# Study guide: fitting a small helical binder to an EF-hand protein

The target is an EF-hand domain-containing protein from Gammaproteobacteria, and the binder is a 69-residue minibinder. Every pose and every verdict on binding here is computed from predicted structures; none has been measured in a laboratory.

Target sequence: MAESRDYLEMTFRSINCFSNDGKLDASELGAIFDIAKRDGVVDQNEIRVLRNIISKVKPHEIDAAMLEKLNEIKNEIGL

Starting binder sequence: MSKANAMMGVGLLEDYLREIEAIYDDRRLKRKMARAALRAARKIRMYILDEPRYLRRINRVINRLRRIN

Folding the sequences together gives this model.
Amino acid sequence: MAESRDYLEMTFRSINCFSNDGKLDASELGAIFDIAKRDGVVDQNEIRVLRNIISKVKPHEIDAAMLEKLNEIKNEIGL
Amino acid sequence: MSKANAMMGVGLLEDYLREIEAIYDDRRLKRKMARAALRAARKIRMYILDEPRYLRRINRVINRLRRIN
Repeated sequence: MAESRDYLEMTFRSINCFSNDGKLDASELGAIFDIAKRDGVVDQNEIRVLRNIISKVKPHEIDAAMLEKLNEIKNEIGL
Repeated sequence: MSKANAMMGVGLLEDYLREIEAIYDDRRLKRKMARAALRAARKIRMYILDEPRYLRRINRVINRLRRIN
């Protein structure tokens, strides 16, 4: 069976946020999570990409909207 | 881009480098993603020039991305 490529699309989208001098902010993180959810199942590759993002955020240096989005995602996928 | 966001970006690009390096069955996609990551890494680098440890990390990422042809 062909492996889902949503996690690579998530990775590519995140890279492009930085390339375009945009932020990886709450809105962009939400859009990335939407890619993970669009097939109805968040698989282990998608969880890995999300966990990597979450593990890099420092709460005292990131705004409240980003922190809230990260907590939402953690809750939904059991991290 | 803030310095804090750039520092987060260094760690993310390290993880993304691993994801890109693990692509075995689509060399065109691998190269496309490596080129995008290289552009992002070079931009991130501009915001951390005064952070020696972060600069070393992003330079290593850049060097490994450049080897993906």

In the starting model, two binder helices lie against the target. On helix 1, the binder's M8 and L12 cover the target's F18, I53, K56 and V57, while D15 and E19 form salt bridges with K56 and R48. On helix 2, M33 packs against L8, T11 and F12, and A36, A40 and K43 hydrogen-bond to S19. I23, in the loop between the helices, rests on L8. Each design below changes the template, meaning the best design so far.

## Helix 1 beside R48 and F18

Q: True or false: with G11E and E19V on helix 1 and D26K in the loop, the binder is predicted to bind less well than the template.

A: True, and the predicted loss is large. The model no longer settles on a trustworthy pose, so there are no new contacts to read. In the template, the binder's E19 pairs with the target's R48, G11 only grazes K56, and D26 has no steady contact. Valine has no charge to offer R48, which may contribute, but three mutations arrive together and none can be singled out.

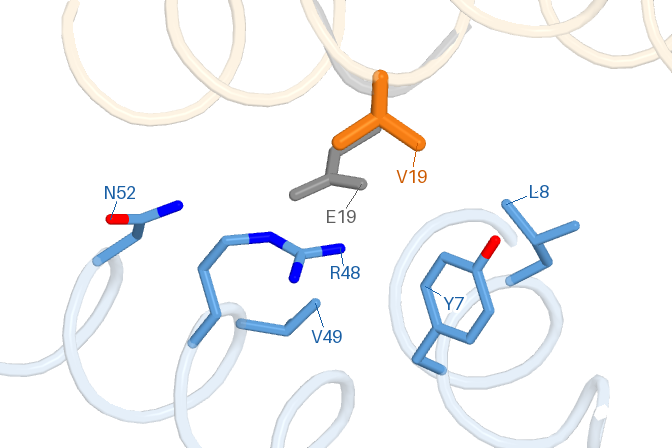
Close-up of E19V, laid onto the earlier design's pose, with the old side chain gray, the new one orange and target residues Y7, L8, R48, V49 and N52 blue. Here and below, any dashes link polar atoms that lie close in one sampled model; the discussion ignores those that don't recur across predictions.

Q: Is predicted binding preserved, improved or reduced following E19R on helix 1 and D26S in the loop?

A: Reduced, by a large margin. Again no reliable pose emerges. The template's E19 has a salt bridge with the target's R48, and arginine would put a second positive charge there. Repulsion is a reasonable inference, though D26S, at a position without steady target contact, changes at the same time.

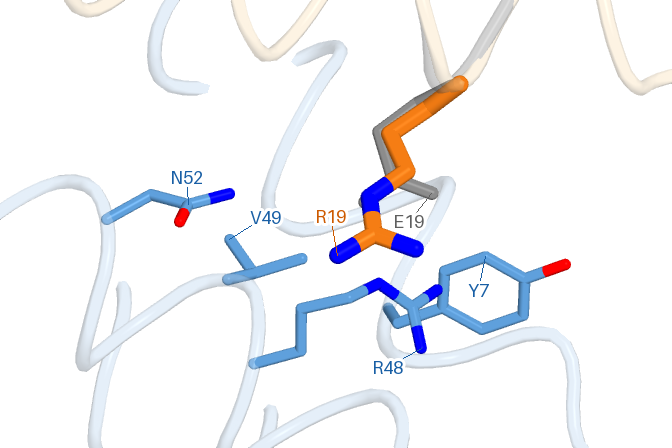
Close-up of E19R, laid onto the earlier design's pose, with target residues Y7, R48, V49 and N52.

Q: Does the variant with L12I on helix 1 and Y47I on helix 2 show enhanced predicted affinity over the template?

A: No, it is greatly diminished. The binder's L12 packs on the target's F18, I53 and K56; I12 keeps F18 and K56 but loses I53. The whole pose shifts: M8 swaps K56 and V57 for K58, and D15 leaves N52, while Y16 gains K56 and L29 gains L8. Residue 47 touches nothing steadily before or after. Isoleucine is as greasy as leucine and similar in size, so the cause may be its different shape.

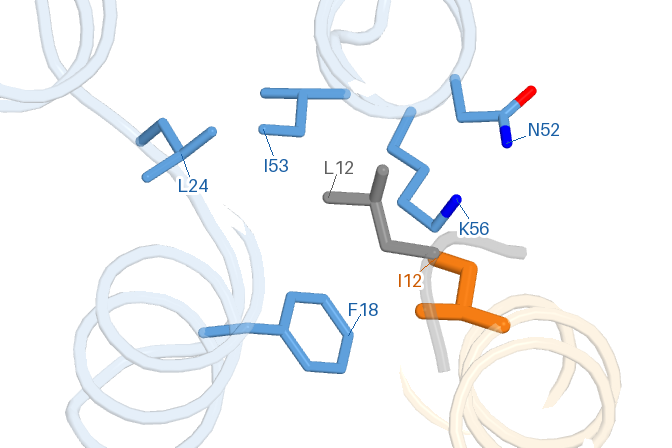
Close-up of L12I, with target residues F18, L24, N52, I53 and K56.

## The rim around G22, L8 and S19

Q: What is the expected affinity change for the variant with A4L and N5Y on helix 1 and I23F in the loop?

A: A large decrease. No dependable pose is predicted. In the template, the binder's A4 packs on the target's E61, N5 lightly touches F18, G22 and K23, and I23 packs on L8. All three replacements are bigger, so crowding is a plausible reason, but the design cannot say at which position.

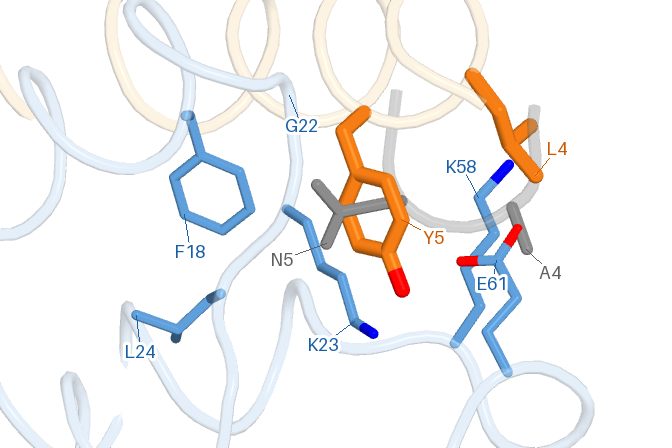
Close-up of N5Y and A4L, with target residues F18, G22, K23, L24, K58 and E61.

Q: True or false: carrying L13R on helix 1 and K43R on helix 2, the binder is predicted to fall behind the template.

A: True, and it falls far behind, with no pose to rely on. The template's K43 side chain hydrogen-bonds to the backbone of the target's S19, and arginine keeps the positive charge. L13 has no steady target contact, so the interface does not explain the result. Replacing a greasy residue with a charged one might disturb the binder itself, but that is only an inference.

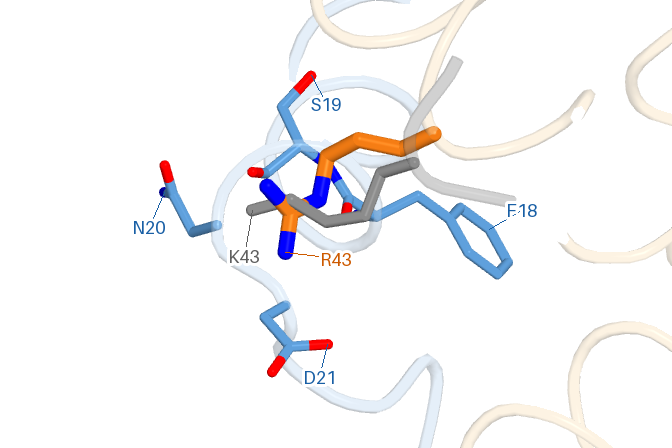
Close-up of K43R, laid onto the earlier design's pose, with target residues F18, S19, N20 and D21.

Q: Following D15S on helix 1 and L29Y on helix 2, is predicted binding preserved, improved or reduced?

A: Reduced, and strongly. The binder's D15 packs on the target's N52 and has a salt bridge with K56; S15 merely grazes N52. Y29 does pack on L8, where L29 made only light contact, and M8 gains F18, but A36 loses its backbone hydrogen bond to S19. Serine may simply be too small to cover this corner, though L29Y is changed too.

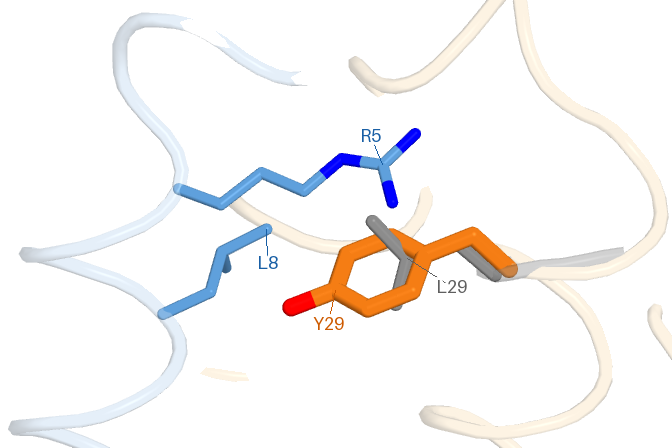
Close-up of L29Y, with the old binder laid onto the new pose and target residues R5 and L8.

Q: Does the variant with G9K and E19W on helix 1 and A40Q on helix 2 gain predicted affinity over the template?

A: No, its affinity is predicted to be much lower, and the pose is not credible enough to interpret. The template's G9 skims the target's F18, E19 pairs with R48, and A40 packs on F18 and S19 while its backbone hydrogen-bonds to S19. Tryptophan cannot replace glutamate's charge, and glutamine is a polar neighbor for F18. Either could hurt; the design does not separate them.

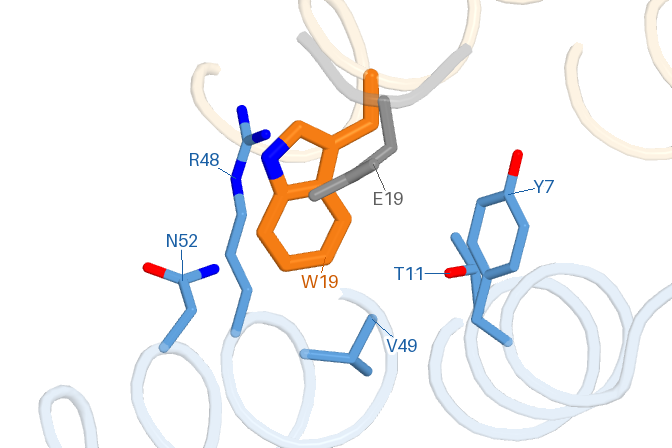
Close-up of E19W, with target residues Y7, T11, R48, V49 and N52.

Q: What affinity change is expected for the variant with M1N in the N-terminal loop and R39K on helix 2?

A: A decrease, clear but not among the largest. The binder's M1 brushes the target's F18, and N1 loses that touch. K39 packs on S19, which R39 barely reached. M8 gains F18 and the K43 side chain gains a hydrogen bond to the backbone of N20, but the A36 backbone bond to S19 goes. Polar asparagine is probably a poorer partner for F18, though this is a partial explanation at best.

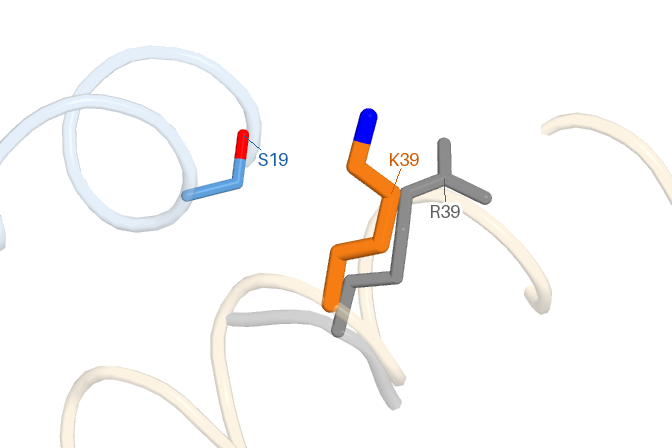
Close-up of R39K, with target residue S19.

Q: True or false: N5M on helix 1 and L29F on helix 2 leave the binder with weaker predicted binding than the template.

A: False; it is predicted to bind about as well, and the template stays as it is. M5 packs on the target's F18, K23 and L24, where N5 made only passing contact. F29 packs on R5 and L8, and M1 gains F18. Against this, K43 loses its hydrogen bond to the S19 backbone. The greasy gains and the polar loss may roughly cancel.

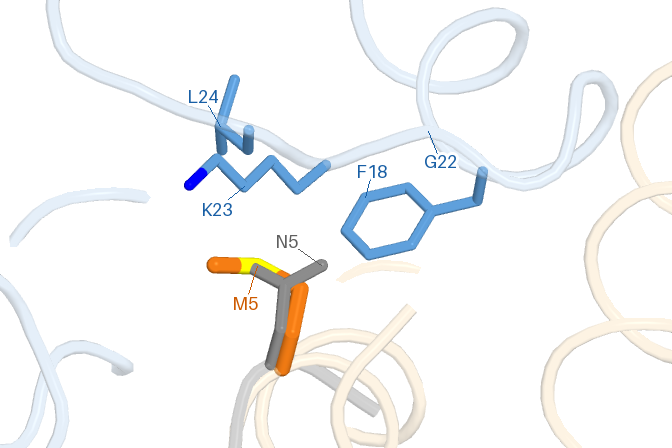
Close-up of N5M, with target residues F18, G22, K23 and L24.

## The N52 and K56 corner

Q: Is predicted binding preserved, improved or reduced following D15V on helix 1 and K32R on helix 2?

A: Improved, so V15 and R32 join the template. The binder's D15 gives up its salt bridge with the target's K56, but V15 packs on both N52 and K56. R32 stays on F12, as K32 did. M1 gains F18, Y16 gains a side-chain hydrogen bond to the S14 backbone, and E19 gains T11, while A36 and A40 lose their backbone bonds to S19. Valine's greasy surface may suit the carbon chain of K56, but the two mutations are not tested apart.

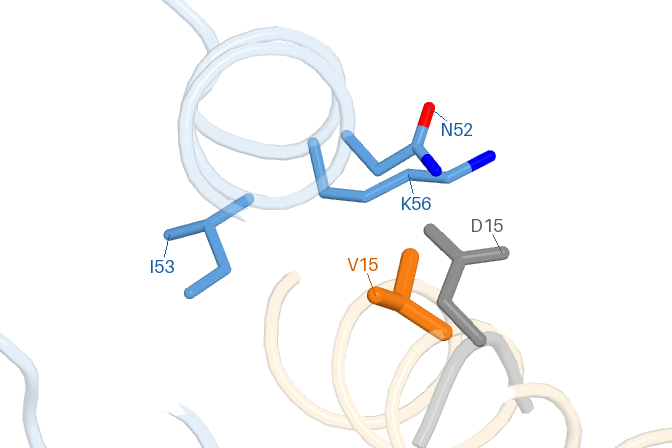
Close-up of D15V, with target residues N52, I53 and K56.

Q: Does the variant with G11K on helix 1 and R32H on helix 2 show enhanced predicted affinity over the template?

A: No, it drops sharply. G11 only grazes the target's K56; K11 packs on it and hydrogen-bonds to its backbone. H32 still packs on F12. A40 regains its backbone bond to S19, but M1 loses F18, Y16 loses the S14 backbone and E19 loses T11. Placing one lysine against another brings like charges together, a likely cost despite the added contact.

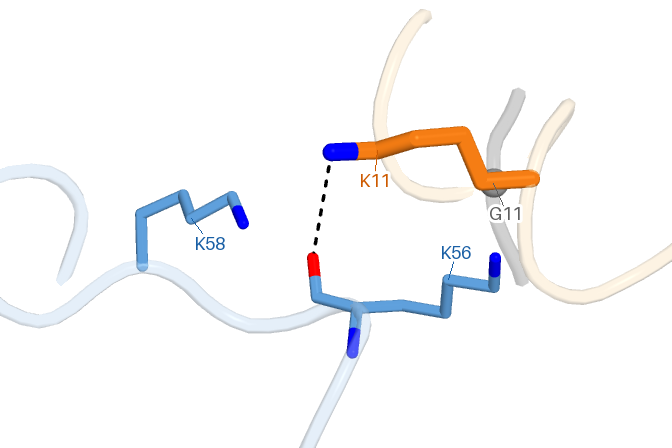
Close-up of G11K, with target residues K56 and K58.

Q: What is the expected affinity change for the variant with A4V on helix 1 and R32F on helix 2?

A: A large decrease. The binder's A4 lightly touches the target's E61, and V4 loses even that. F32 still packs on F12, a natural partner for another aromatic ring. Elsewhere, M1 loses F18, Y16 loses its bond to the S14 backbone, and E19 loses T11. These contacts show what goes missing, but not why so modest a pair of changes costs so much.

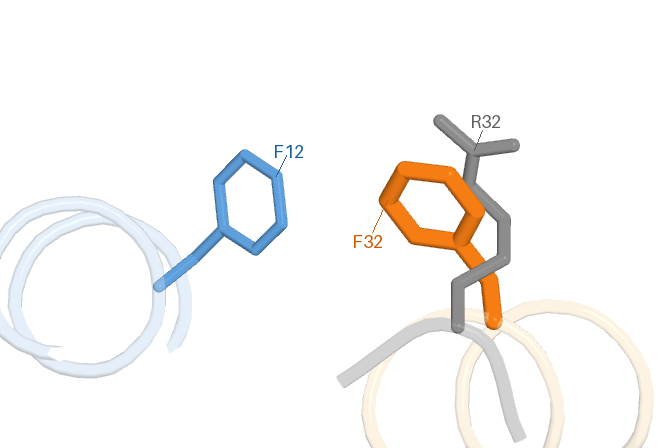
Close-up of R32F, with target residue F12.

## Helix 2 over F18 and S19

Q: True or false: with M7K on helix 1 and A40L on helix 2, the binder no longer matches the template in predicted binding.

A: False; it is predicted to bind better, and K7 and L40 enter the template. The binder's A40 packs on the target's S19 alone, whereas L40 covers F18 as well. Residue 7 has no steady target contact either way. Y16 loses its bond to the S14 backbone, A36 loses F12 and A37 loses I15. Leucine's larger greasy surface suits F18, a plausible reason for the gain, though M7K comes with it.

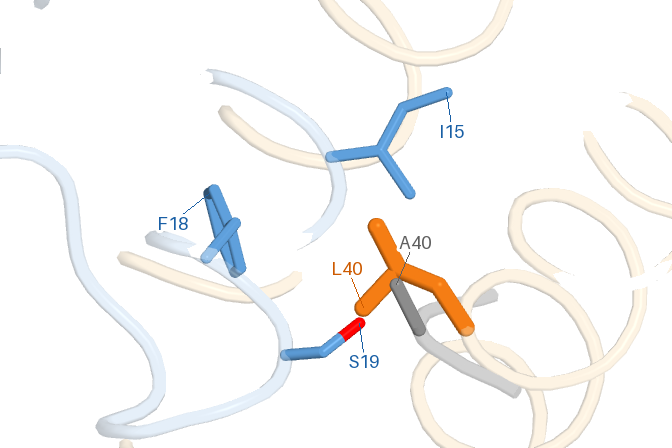
Close-up of A40L, with target residues I15, F18 and S19.

## Charge and size along helix 1

Q: Following V15D and R18K, both on helix 1, is predicted binding preserved, improved or reduced?

A: Reduced, by a wide margin. D15 regains a salt bridge with the target's K56 but gives up V15's packing on N52 and K56. K18 loses R18's faint touch on N52. A36 gains F12, while M1 loses F18, E19 loses V49 and L29 loses F12. Here the charge pair does not seem to repay the lost greasy packing, although R18K may share the blame.

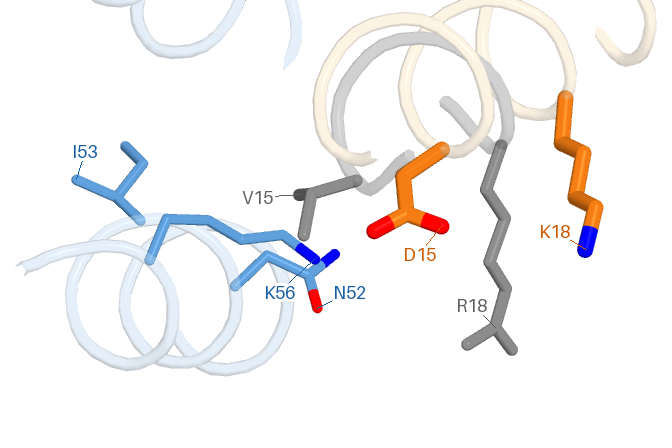
Close-up of V15D and R18K, with target residues N52, I53 and K56.

Q: Does the variant with L12F on helix 1 and R32K on helix 2 outdo the template in predicted affinity?

A: No, its affinity is predicted to be lower, though not drastically. The binder's F12 packs on the target's F18, L24, I53, K56 and V57, a wider reach than L12 had. K32 holds the target's F12, and K43 gains a bond to the S19 backbone. But M8 loses F18, L29 loses the target's F12, and the binder's R57 comes near K56, like charge to like. The bulkier ring may displace its neighbors.

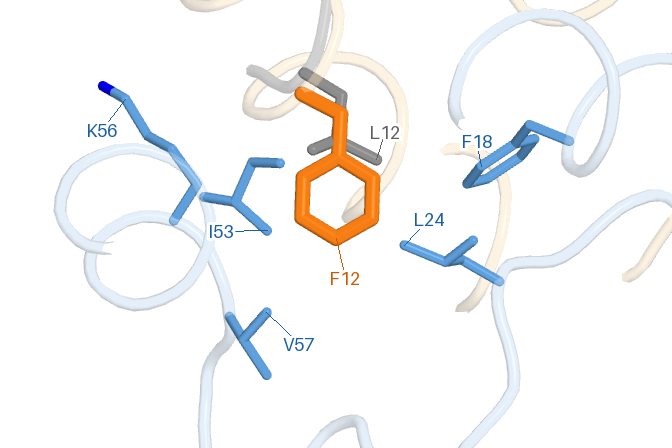
Close-up of L12F, with target residues F18, L24, I53, K56 and V57.

Q: What affinity change is expected for the variant with V15E on helix 1 and R32K on helix 2?

A: A large decrease. V15 packs on the target's N52 and K56; E15 only skims N52. K32 loses R32's packing on F12. The pose shifts: M1 trades F18 and G22 for S19, N5 moves onto S19, and L12 gains I15 but loses I53. Glutamate's charge could have suited K56, yet the model shows no such pairing. Losing valine's greasy packing is a likely part of the cost.

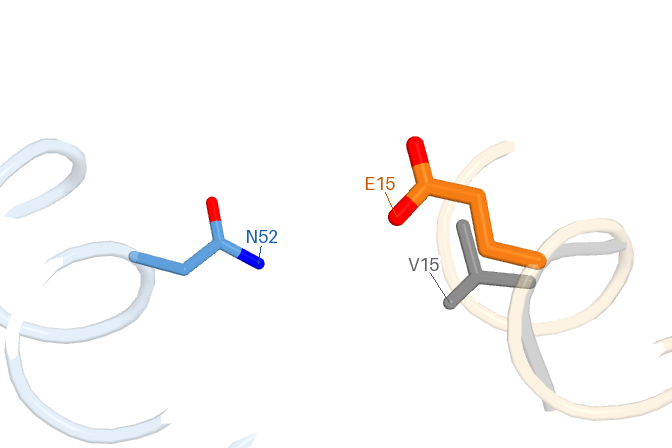
Close-up of V15E, with the old binder laid onto the new pose and target residue N52.

Q: True or false: G11D on helix 1 and I23Y in the loop make the binder worse than the template, as predicted.

A: True, and much worse, with no firm pose. The template's G11 grazes the target's K56, and I23 packs on L8. Aspartate's charge should be compatible with K56, so charge there does not explain the fall. Tyrosine is larger and more polar than isoleucine, which may suit L8 poorly.

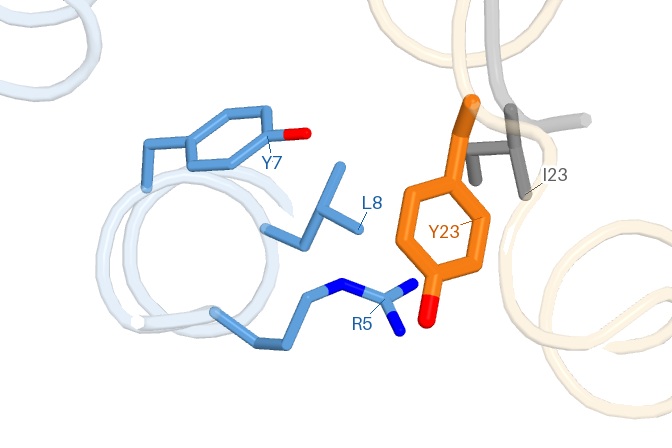
Close-up of I23Y, laid onto the earlier design's pose, with target residues R5, Y7 and L8.

## The S14 and I15 patch

Q: Is predicted binding preserved, improved or reduced following Y16S and R18I on helix 1 and L49I in a loop?

A: Improved, and S16, I18 and I49 enter the template. The binder's Y16 packs on the target's T11, S14 and I15 and hydrogen-bonds to S14; S16 keeps only I15. I18 grazes N52 as R18 did, and residue 49 has no steady contact. Nearby, K7 gains E61, M8 gains L24 and L12 gains S14, while L12 loses K56 and L29 loses F12. A smaller residue at 16 may let its neighbors settle better, but the three mutations are not separated.

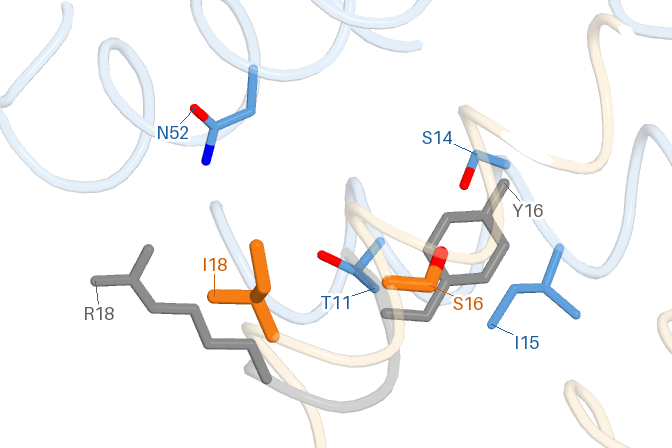
Close-up of Y16S and R18I, with target residues T11, S14, I15 and N52.

Q: Does the variant with G11A on helix 1 and A37Q and K43R on helix 2 show enhanced predicted affinity over the template?

A: No, it is far weaker. Several contacts actually grow: A11 packs on the target's K56, Q37 on F12 and I15, and the R43 side chain bonds to the S19 backbone, as R57's does to that of K56. Yet A4 trades E61 for I62, N5 loses K23, M8 loses L24, and the binder's R53 nears K58, like charge to like. Polar glutamine against F12 and I15 may be unfavorable, but the contacts do not account for so large a fall.

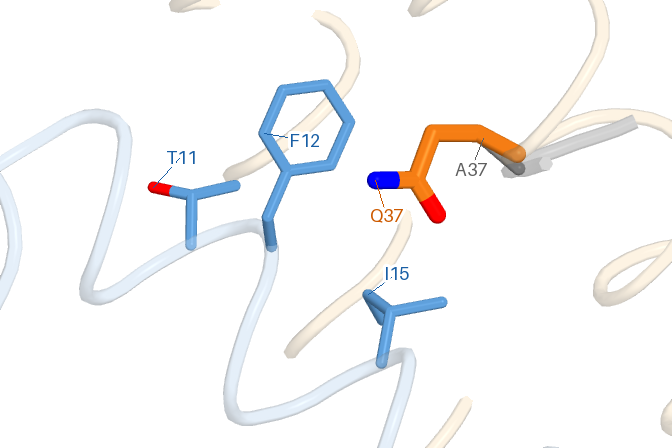
Close-up of A37Q, with target residues T11, F12 and I15.

## The finished interface

The overall best is the template carrying D15V, K32R, M7K, A40L, Y16S, R18I and L49I. It is predicted to bind far better than the starting design, with a confident interface.

Final binder sequence: MSKANAKMGVGLLEVSLIEIEAIYDDRRLKRRMARAALRLARKIRMYIIDEPRYLRRINRVINRLRRIN

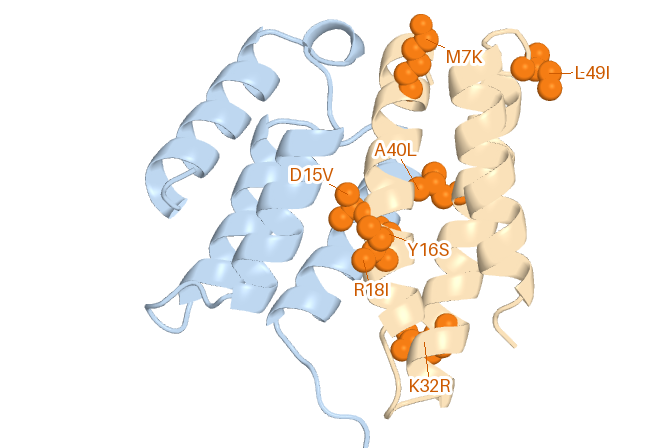
The whole final complex, with the target pale blue, the binder pale orange and the side chains that differ from the start shown as orange spheres.

## What this target wants from a binder

The predictions favor a greasy strip along helix 1. The binder's M8 and L12 cover the target's L24, I53, V57 and F18, and leucine is the best choice tried at 12: isoleucine and phenylalanine both fall, each alongside another mutation. At 15, next to N52 and K56, valine does best. Serine, aspartate and glutamate all accompany losses, so compact greasy packing seems to matter more there than charge.

At 19, keep glutamate for its salt bridge with R48; valine, arginine and tryptophan each appear only in much weaker designs. At 11, near K56, keep glycine: no design with a negative, positive or small greasy side chain there succeeds, though none tests the position alone.

On helix 2, leucine at 40 suits F18, while M33 and R32 pack on F12. In the loop, isoleucine at 23 rests on L8, and designs with larger aromatic residues there fail. At 16, small serine is accepted, but its benefit is not isolated.

What to avoid, then, is positive charge facing R48 or K56, polar groups against F18, and bulk added where the fit is already close. More contacts alone do not guarantee a better predicted binder.